Interviewer: The target is a MarR family transcriptional regulator from Chloroflexota: MARPDFFDVRQCVCAALRHADRAITQTYDEILAPSGLHITQFTLLAGLAQAAPISINRLAELMGMDRTTLTRNLGPLRQQGWVRVEEGEDHRVRVVTLTEEGKQVLAQAMPFWQQAQKQMIQQLGLEHVEALLAELSTAVESRH

The starting binder is a nanobody: EVQLVESGGGLVQAGGSLRLSCVASGITISGRLMAWYRQPPGNERDWVATIFDGVTVYADSVKGRFTVSRDNAKNTLYLQMNSLEPEDTATYYCWDFKHNIWGQGTLVTVSS

This is the structural model for those sequences.
Amino acid sequence: MARPDFFDVRQCVCAALRHADRAITQTYDEILAPSGLHITQFTLLAGLAQAAPISINRLAELMGMDRTTLTRNLGPLRQQGWVRVEEGEDHRVRVVTLTEEGKQVLAQAMPFWQQAQKQMIQQLGLEHVEALLAELSTAVESRH
Amino acid sequence: EVQLVESGGGLVQAGGSLRLSCVASGITISGRLMAWYRQPPGNERDWVATIFDGVTVYADSVKGRFTVSRDNAKNTLYLQMNSLEPEDTATYYCWDFKHNIWGQGTLVTVSS
Repeated sequence: MARPDFFDVRQCVCAALRHADRAITQTYDEILAPSGLHITQFTLLAGLAQAAPISINRLAELMGMDRTTLTRNLGPLRQQGWVRVEEGEDHRVRVVTLTEEGKQVLAQAMPFWQQAQKQMIQQLGLEHVEALLAELSTAVESRH
Repeated sequence: EVQLVESGGGLVQAGGSLRLSCVASGITISGRLMAWYRQPPGNERDWVATIFDGVTVYADSVKGRFTVSRDNAKNTLYLQMNSLEPEDTATYYCWDFKHNIWGQGTLVTVSS
């Protein structure tokens, strides 16, 4: 196989990741549509199901987001009544929890998310999906 | 170590009832997101019902016939199955979201 030409603009790693992110996000959002969630909302609610109650700072670390991006993404979830953000015992700390409605929407979305995961496996093959996830994890870890 | 063990499967006539149990060890099931899935013979695993704290959600195919519940004192998740149909024939699995742990399954066969 020919090696990529790193001076060829079509071999930009960042652009390739952004294109893949947009395409995969669109696919997941379409499959999740009957649940009323976008994939980014599903991922936040799932993270909260794993870790709530949790501070905003800790949730941002868990989700790989900066605090400002996380706060913007939480806004619609708060507006829908799916999460609460309240002061902790330390008034400078904001704590995020799932509401009963948030638990219900996540529970309803779970089978659609599993359908999306299965579709990725069917389209790419299990071995390729596993390799992709490993390479993406490596890319994230290399930022030090 | 986290384990989930299903039991209560068997052969039942159409219209009958069964109660499945999923006993957990290594975790406390109170408040957790857990689910029942089923795999009909020769088919893929299908979602049946989810419980998350006091919230329950059911697949359309089982609404009104199946009830998921849990007994925190016994650390056990239940699936009460009423008005069983031959299409309910499957191996039933319980699943824990947090650890992504499945039980080994219990077979339910519904005869006409």

Where does it sit?

Designer: On target helices, around F42 to Q50 and E100 to K118. Binder F52, in CDR2, rests against target A49, L98 and K103, while binder F97, in CDR3, meets target A46, A49, Q50 and M110. Numbering is sequential along each chain, with no antibody scheme. The structures and the effects of every mutation are computed, not measured. Each design is compared with the parent, the best so far.

Interviewer: Assess whether F to E at position 52, with F to S at 97, damages predicted binding.

Designer: It does; predicted binding suffers badly. Both binder rings give way to polar groups, and no reliable placement emerges. Lost nonpolar packing is a likely cause, though the two effects can't be separated.

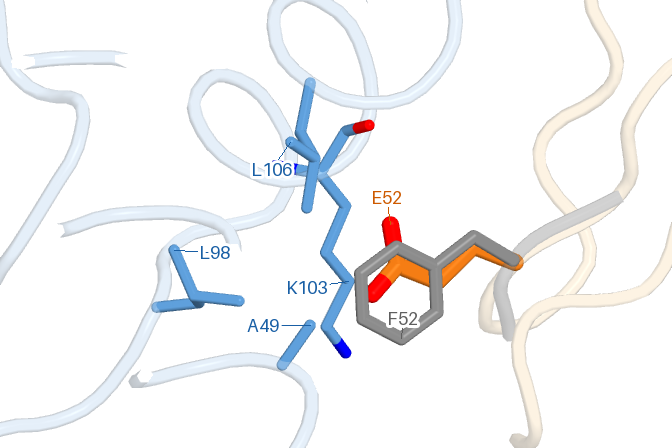
F to E at 52, overlaid on the parent's pose, with the old side chain gray, the new orange, and target A49, L98, K103 and L106 blue. Throughout, dashed lines are the polar contacts of just the one model drawn; the discussion ignores those that don't recur across predictions.

Interviewer: Would F to E at 52, with V to I at 57, be expected to raise or lower binding?

Designer: Lower it sharply, according to the prediction. The parent's V57 touches target A107 and Q108, but this design has no dependable pose. I suspect glutamate's charge suits the largely nonpolar patch around binder position 52 poorly, although neither mutation is isolated.

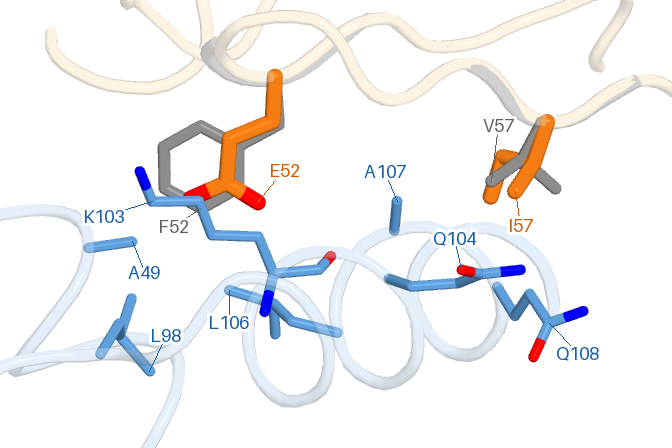
F to E at 52 and V to I at 57, overlaid on the parent's pose, near target A49, K103, A107 and Q108.

Interviewer: With T to L at position 50, does the modelled binder become less sticky?

Designer: No, it's predicted to be about equally sticky. This CDR2 threonine touches target A107, whereas leucine reaches M110 and P111. That looks like an even trade, and the parent stays.

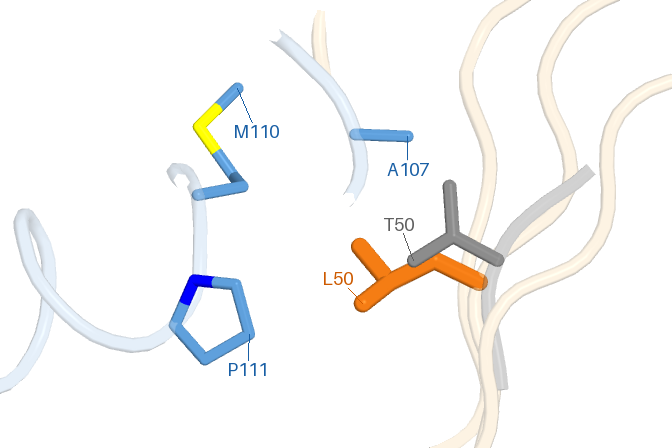
T to L at 50, with target A107, M110 and P111.

Interviewer: Should I prioritize F to G at 52 with V to H at 57?

Designer: No, expected binding falls steeply, and the placement becomes uncertain. Glycine leaves no side chain to cover target A49 and L98, and histidine is bulkier and more polar than the valine beside target A107. Either could contribute.

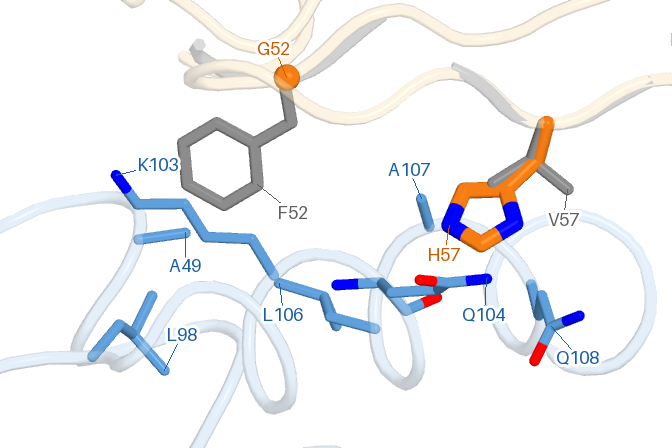
F to G at 52 and V to H at 57, overlaid on the parent's pose, near target A49, L98, A107 and Q108.

Interviewer: Does computed binding survive F to L at position 97 intact?

Designer: No, it weakens in the prediction. Leucine keeps target Q50 but loses A46, A49 and M110. It is still hydrophobic, so the ring's breadth probably matters.

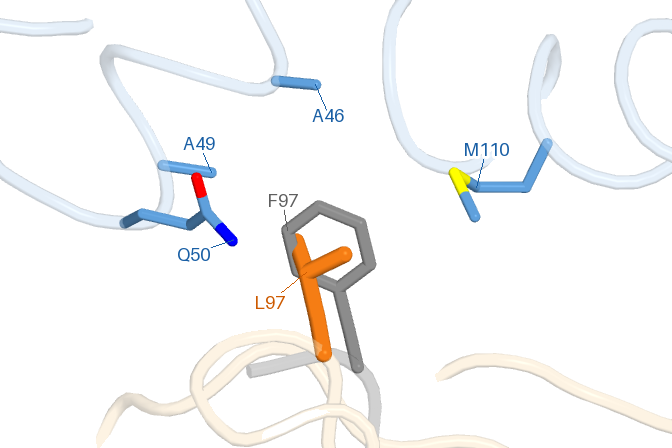
F to L at 97, with target A46, A49, Q50 and M110.

Interviewer: Is F to Q at position 52, alone, predicted to damage binding?

Designer: It is; modelled binding suffers severely, leaving no trustworthy pose. A flexible polar amide seems a poor substitute for a ring lying against target A49, L98 and K103.

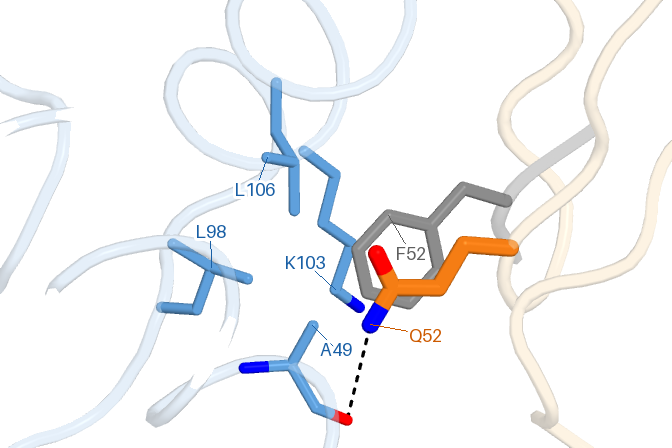
F to Q at 52, with target A49, L98, K103 and L106.

Interviewer: Relative to the parent, would F to R at position 97 be expected to raise or lower binding?

Designer: Lower it greatly, by prediction. The binder finds no convincing position, perhaps because arginine brings a charge to target A46, A49 and M110, which cannot compensate for it.

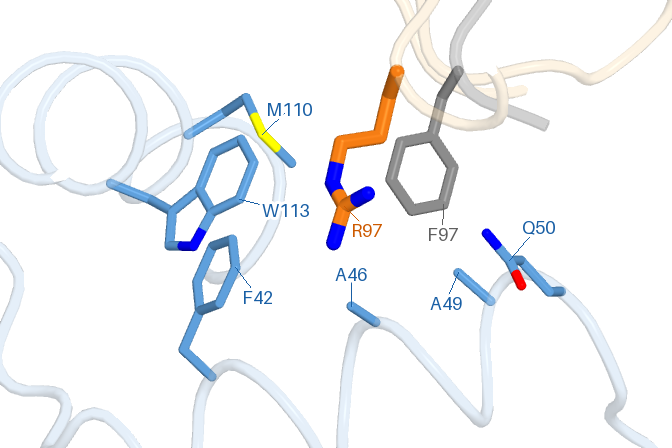
F to R at 97, with target F42, A46, A49, Q50, M110 and W113.

Interviewer: Is the binder expected to be less sticky with F to I at position 97?

Designer: Yes, it's computed to be less sticky. The ring's packing disappears, leaving a backbone hydrogen bond to target Q50. A compact, branched side chain apparently can't span the same surface.

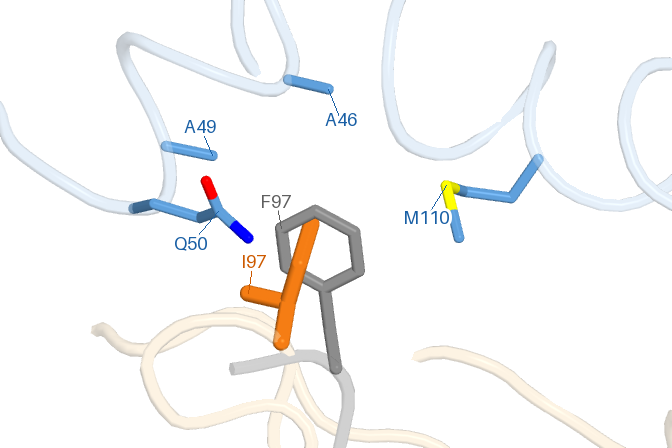
F to I at 97, with target A46, A49, Q50 and M110.

Interviewer: Is F to N at position 97 worth prioritizing?

Designer: No, predicted binding falls. Of the ring's target partners, the small, polar asparagine retains only M110. Binder V55 gains target K103, but binder Y37 loses its hydrogen bond and packing with target Q114, so the cost may extend into the framework.

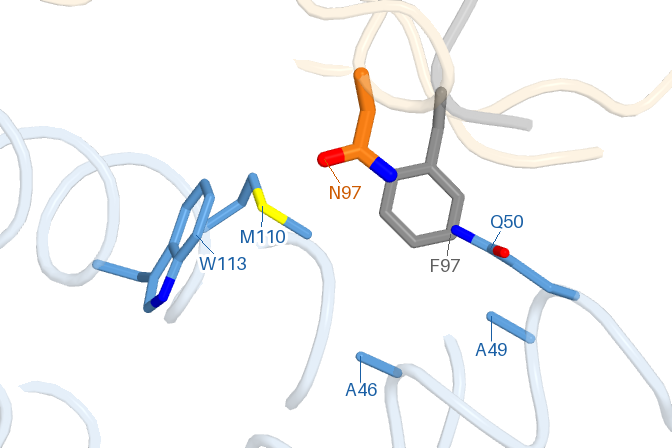
F to N at 97, with target A46, A49, Q50, M110 and W113.

Interviewer: Does modelled binding hold up with F to P at position 52?

Designer: No, it's expected to weaken. Proline leaves target A49 and L98, lying against K103, Q104 and A107. Binder G31 and V55 gain backbone hydrogen bonds to target K103 and Q104, respectively. However, binder D53 loses its salt bridge to target K103, and binder L33 and V55 lose packing. The new bonds apparently don't cover those losses.

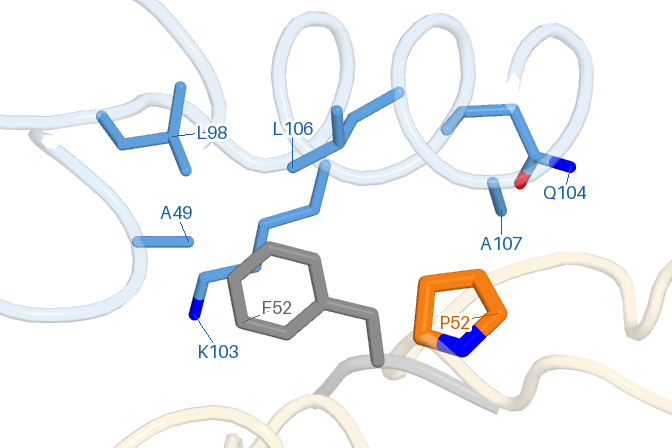
F to P at 52, with target A49, L98, K103, Q104 and A107.

Interviewer: Assess whether F to G at 52, with V to I at 55, harms predicted binding.

Designer: It does; computed binding suffers heavily. The parent's V55 touches target Q104, but this design's pose is too uncertain to read. Removing the ring is the likelier cause, since isoleucine adds just one carbon, but that remains an inference.

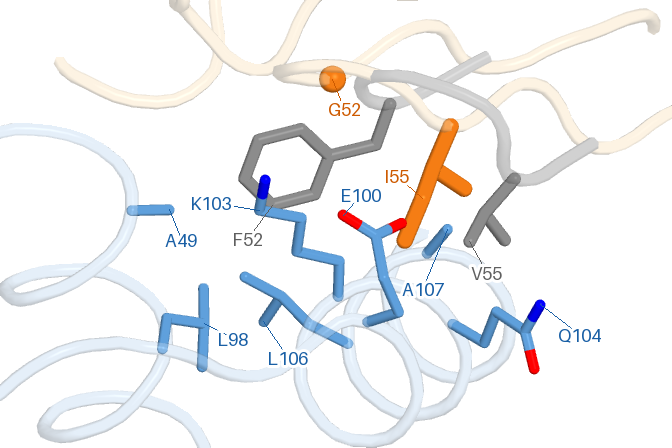
F to G at 52 and V to I at 55, with target A49, L98, K103 and Q104.

Interviewer: Is N to D at position 100 predicted to raise or lower binding?

Designer: It's expected to raise it. This CDR3 asparagine has no consistent target contact, and aspartate only grazes target Q114, so direct contact doesn't explain the gain. Elsewhere, binder F52, V55 and W95 pick up target L106, K103 and W113, respectively. Binder Y37 loses its hydrogen bond to target Q114, and binder F97 leaves target Q50. The binder may be settling differently. This design becomes the parent.

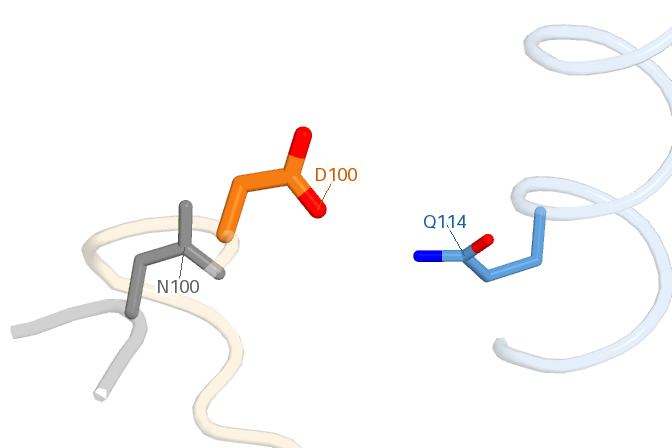
N to D at 100, with target Q114.

Interviewer: With F to L at 52 and G to S at 54, is it expected to become less sticky?

Designer: No, it's predicted to become stickier. Leucine keeps target A49, K103 and L106, dropping L98. Serine just brushes target E100, where glycine has no lasting contact. Leucine seems to preserve enough nonpolar packing, and serine might restrain the loop, but neither can take sole credit. Both join D100 in the new parent.

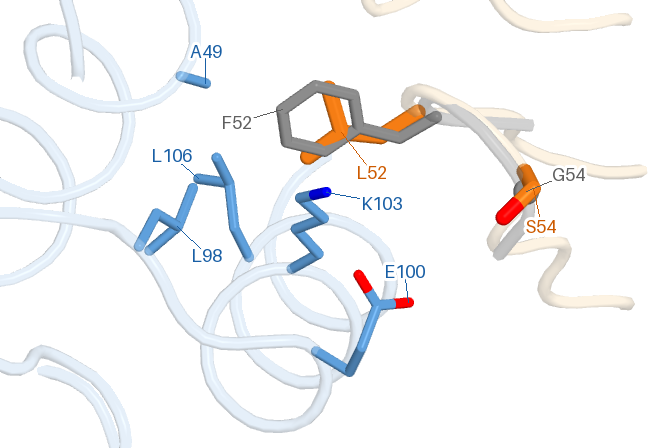
F to L at 52 and G to S at 54, with target A49, L98, E100, K103 and L106.

Interviewer: Should I prioritize K to R at position 98?

Designer: There's no particular reason; expected binding is essentially unchanged. Both long, positive side chains lie against target Q50. Arginine adds a hydrogen bond there, which may merely replace one with water. The parent keeps lysine.

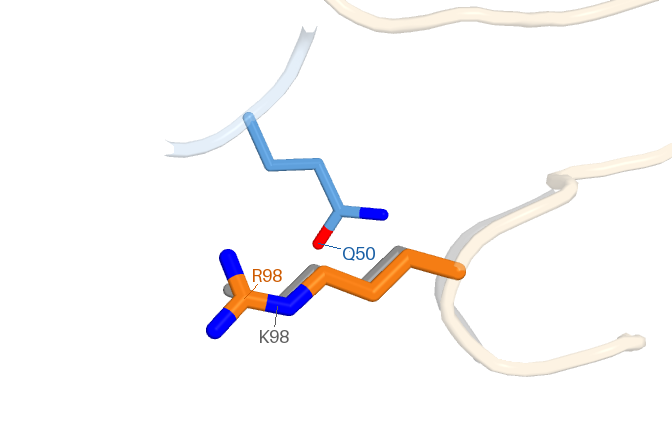
K to R at 98, with target Q50.

Interviewer: In this parent, does predicted binding survive F to L at position 97 intact?

Designer: No, modelled binding weakens. The ring now contacts target F42, A46 and W113, and leucine holds only W113. A broad aromatic face probably fits these neighbours better, so phenylalanine stays.

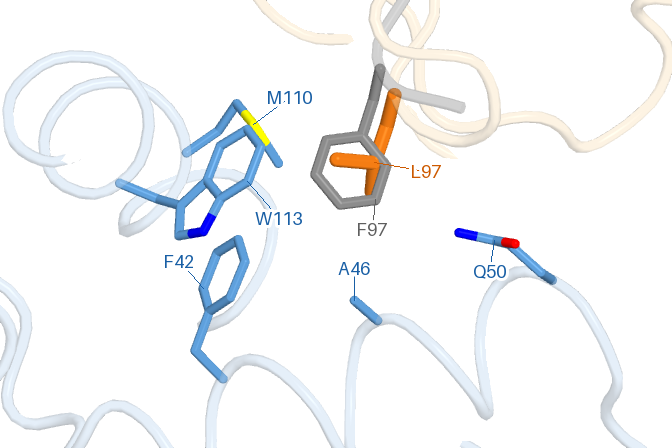
F to L at 97, with target F42, A46 and W113.

Interviewer: Which design is best overall?

Designer: The one with F to L at 52, G to S at 54 and N to D at 100, which has a confidently modelled interface and is predicted to bind far better than the start: EVQLVESGGGLVQAGGSLRLSCVASGITISGRLMAWYRQPPGNERDWVATILDSVTVYADSVKGRFTVSRDNAKNTLYLQMNSLEPEDTATYYCWDFKHDIWGQGTLVTVSS

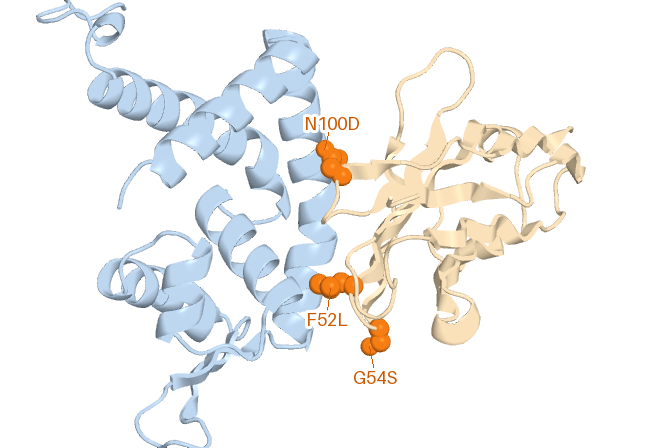
The final complex, with the target pale blue, the binder pale orange and the side chains that differ from the start as orange spheres.

Interviewer: What does this target want from a binder?

Designer: The predictions favor two nonpolar anchors: phenylalanine at binder position 97, and at 52 either phenylalanine or leucine, the latter paired with S54. They also favor binder D100, despite its minimal contact.

In the modelled interface, binder L33, Y37, T50 and W95 surround target M110, binder W47 covers target P111, and binder V55 and V57 lie along target K103 to Q108. The binder's acidic E44 and D53 form salt bridges with target K118 and K103, respectively.

Avoid polar residues, glycine or proline at 52, and smaller or charged replacements at 97. At these anchors, the predictions favor preserving packing over trading it for hydrogen bonds.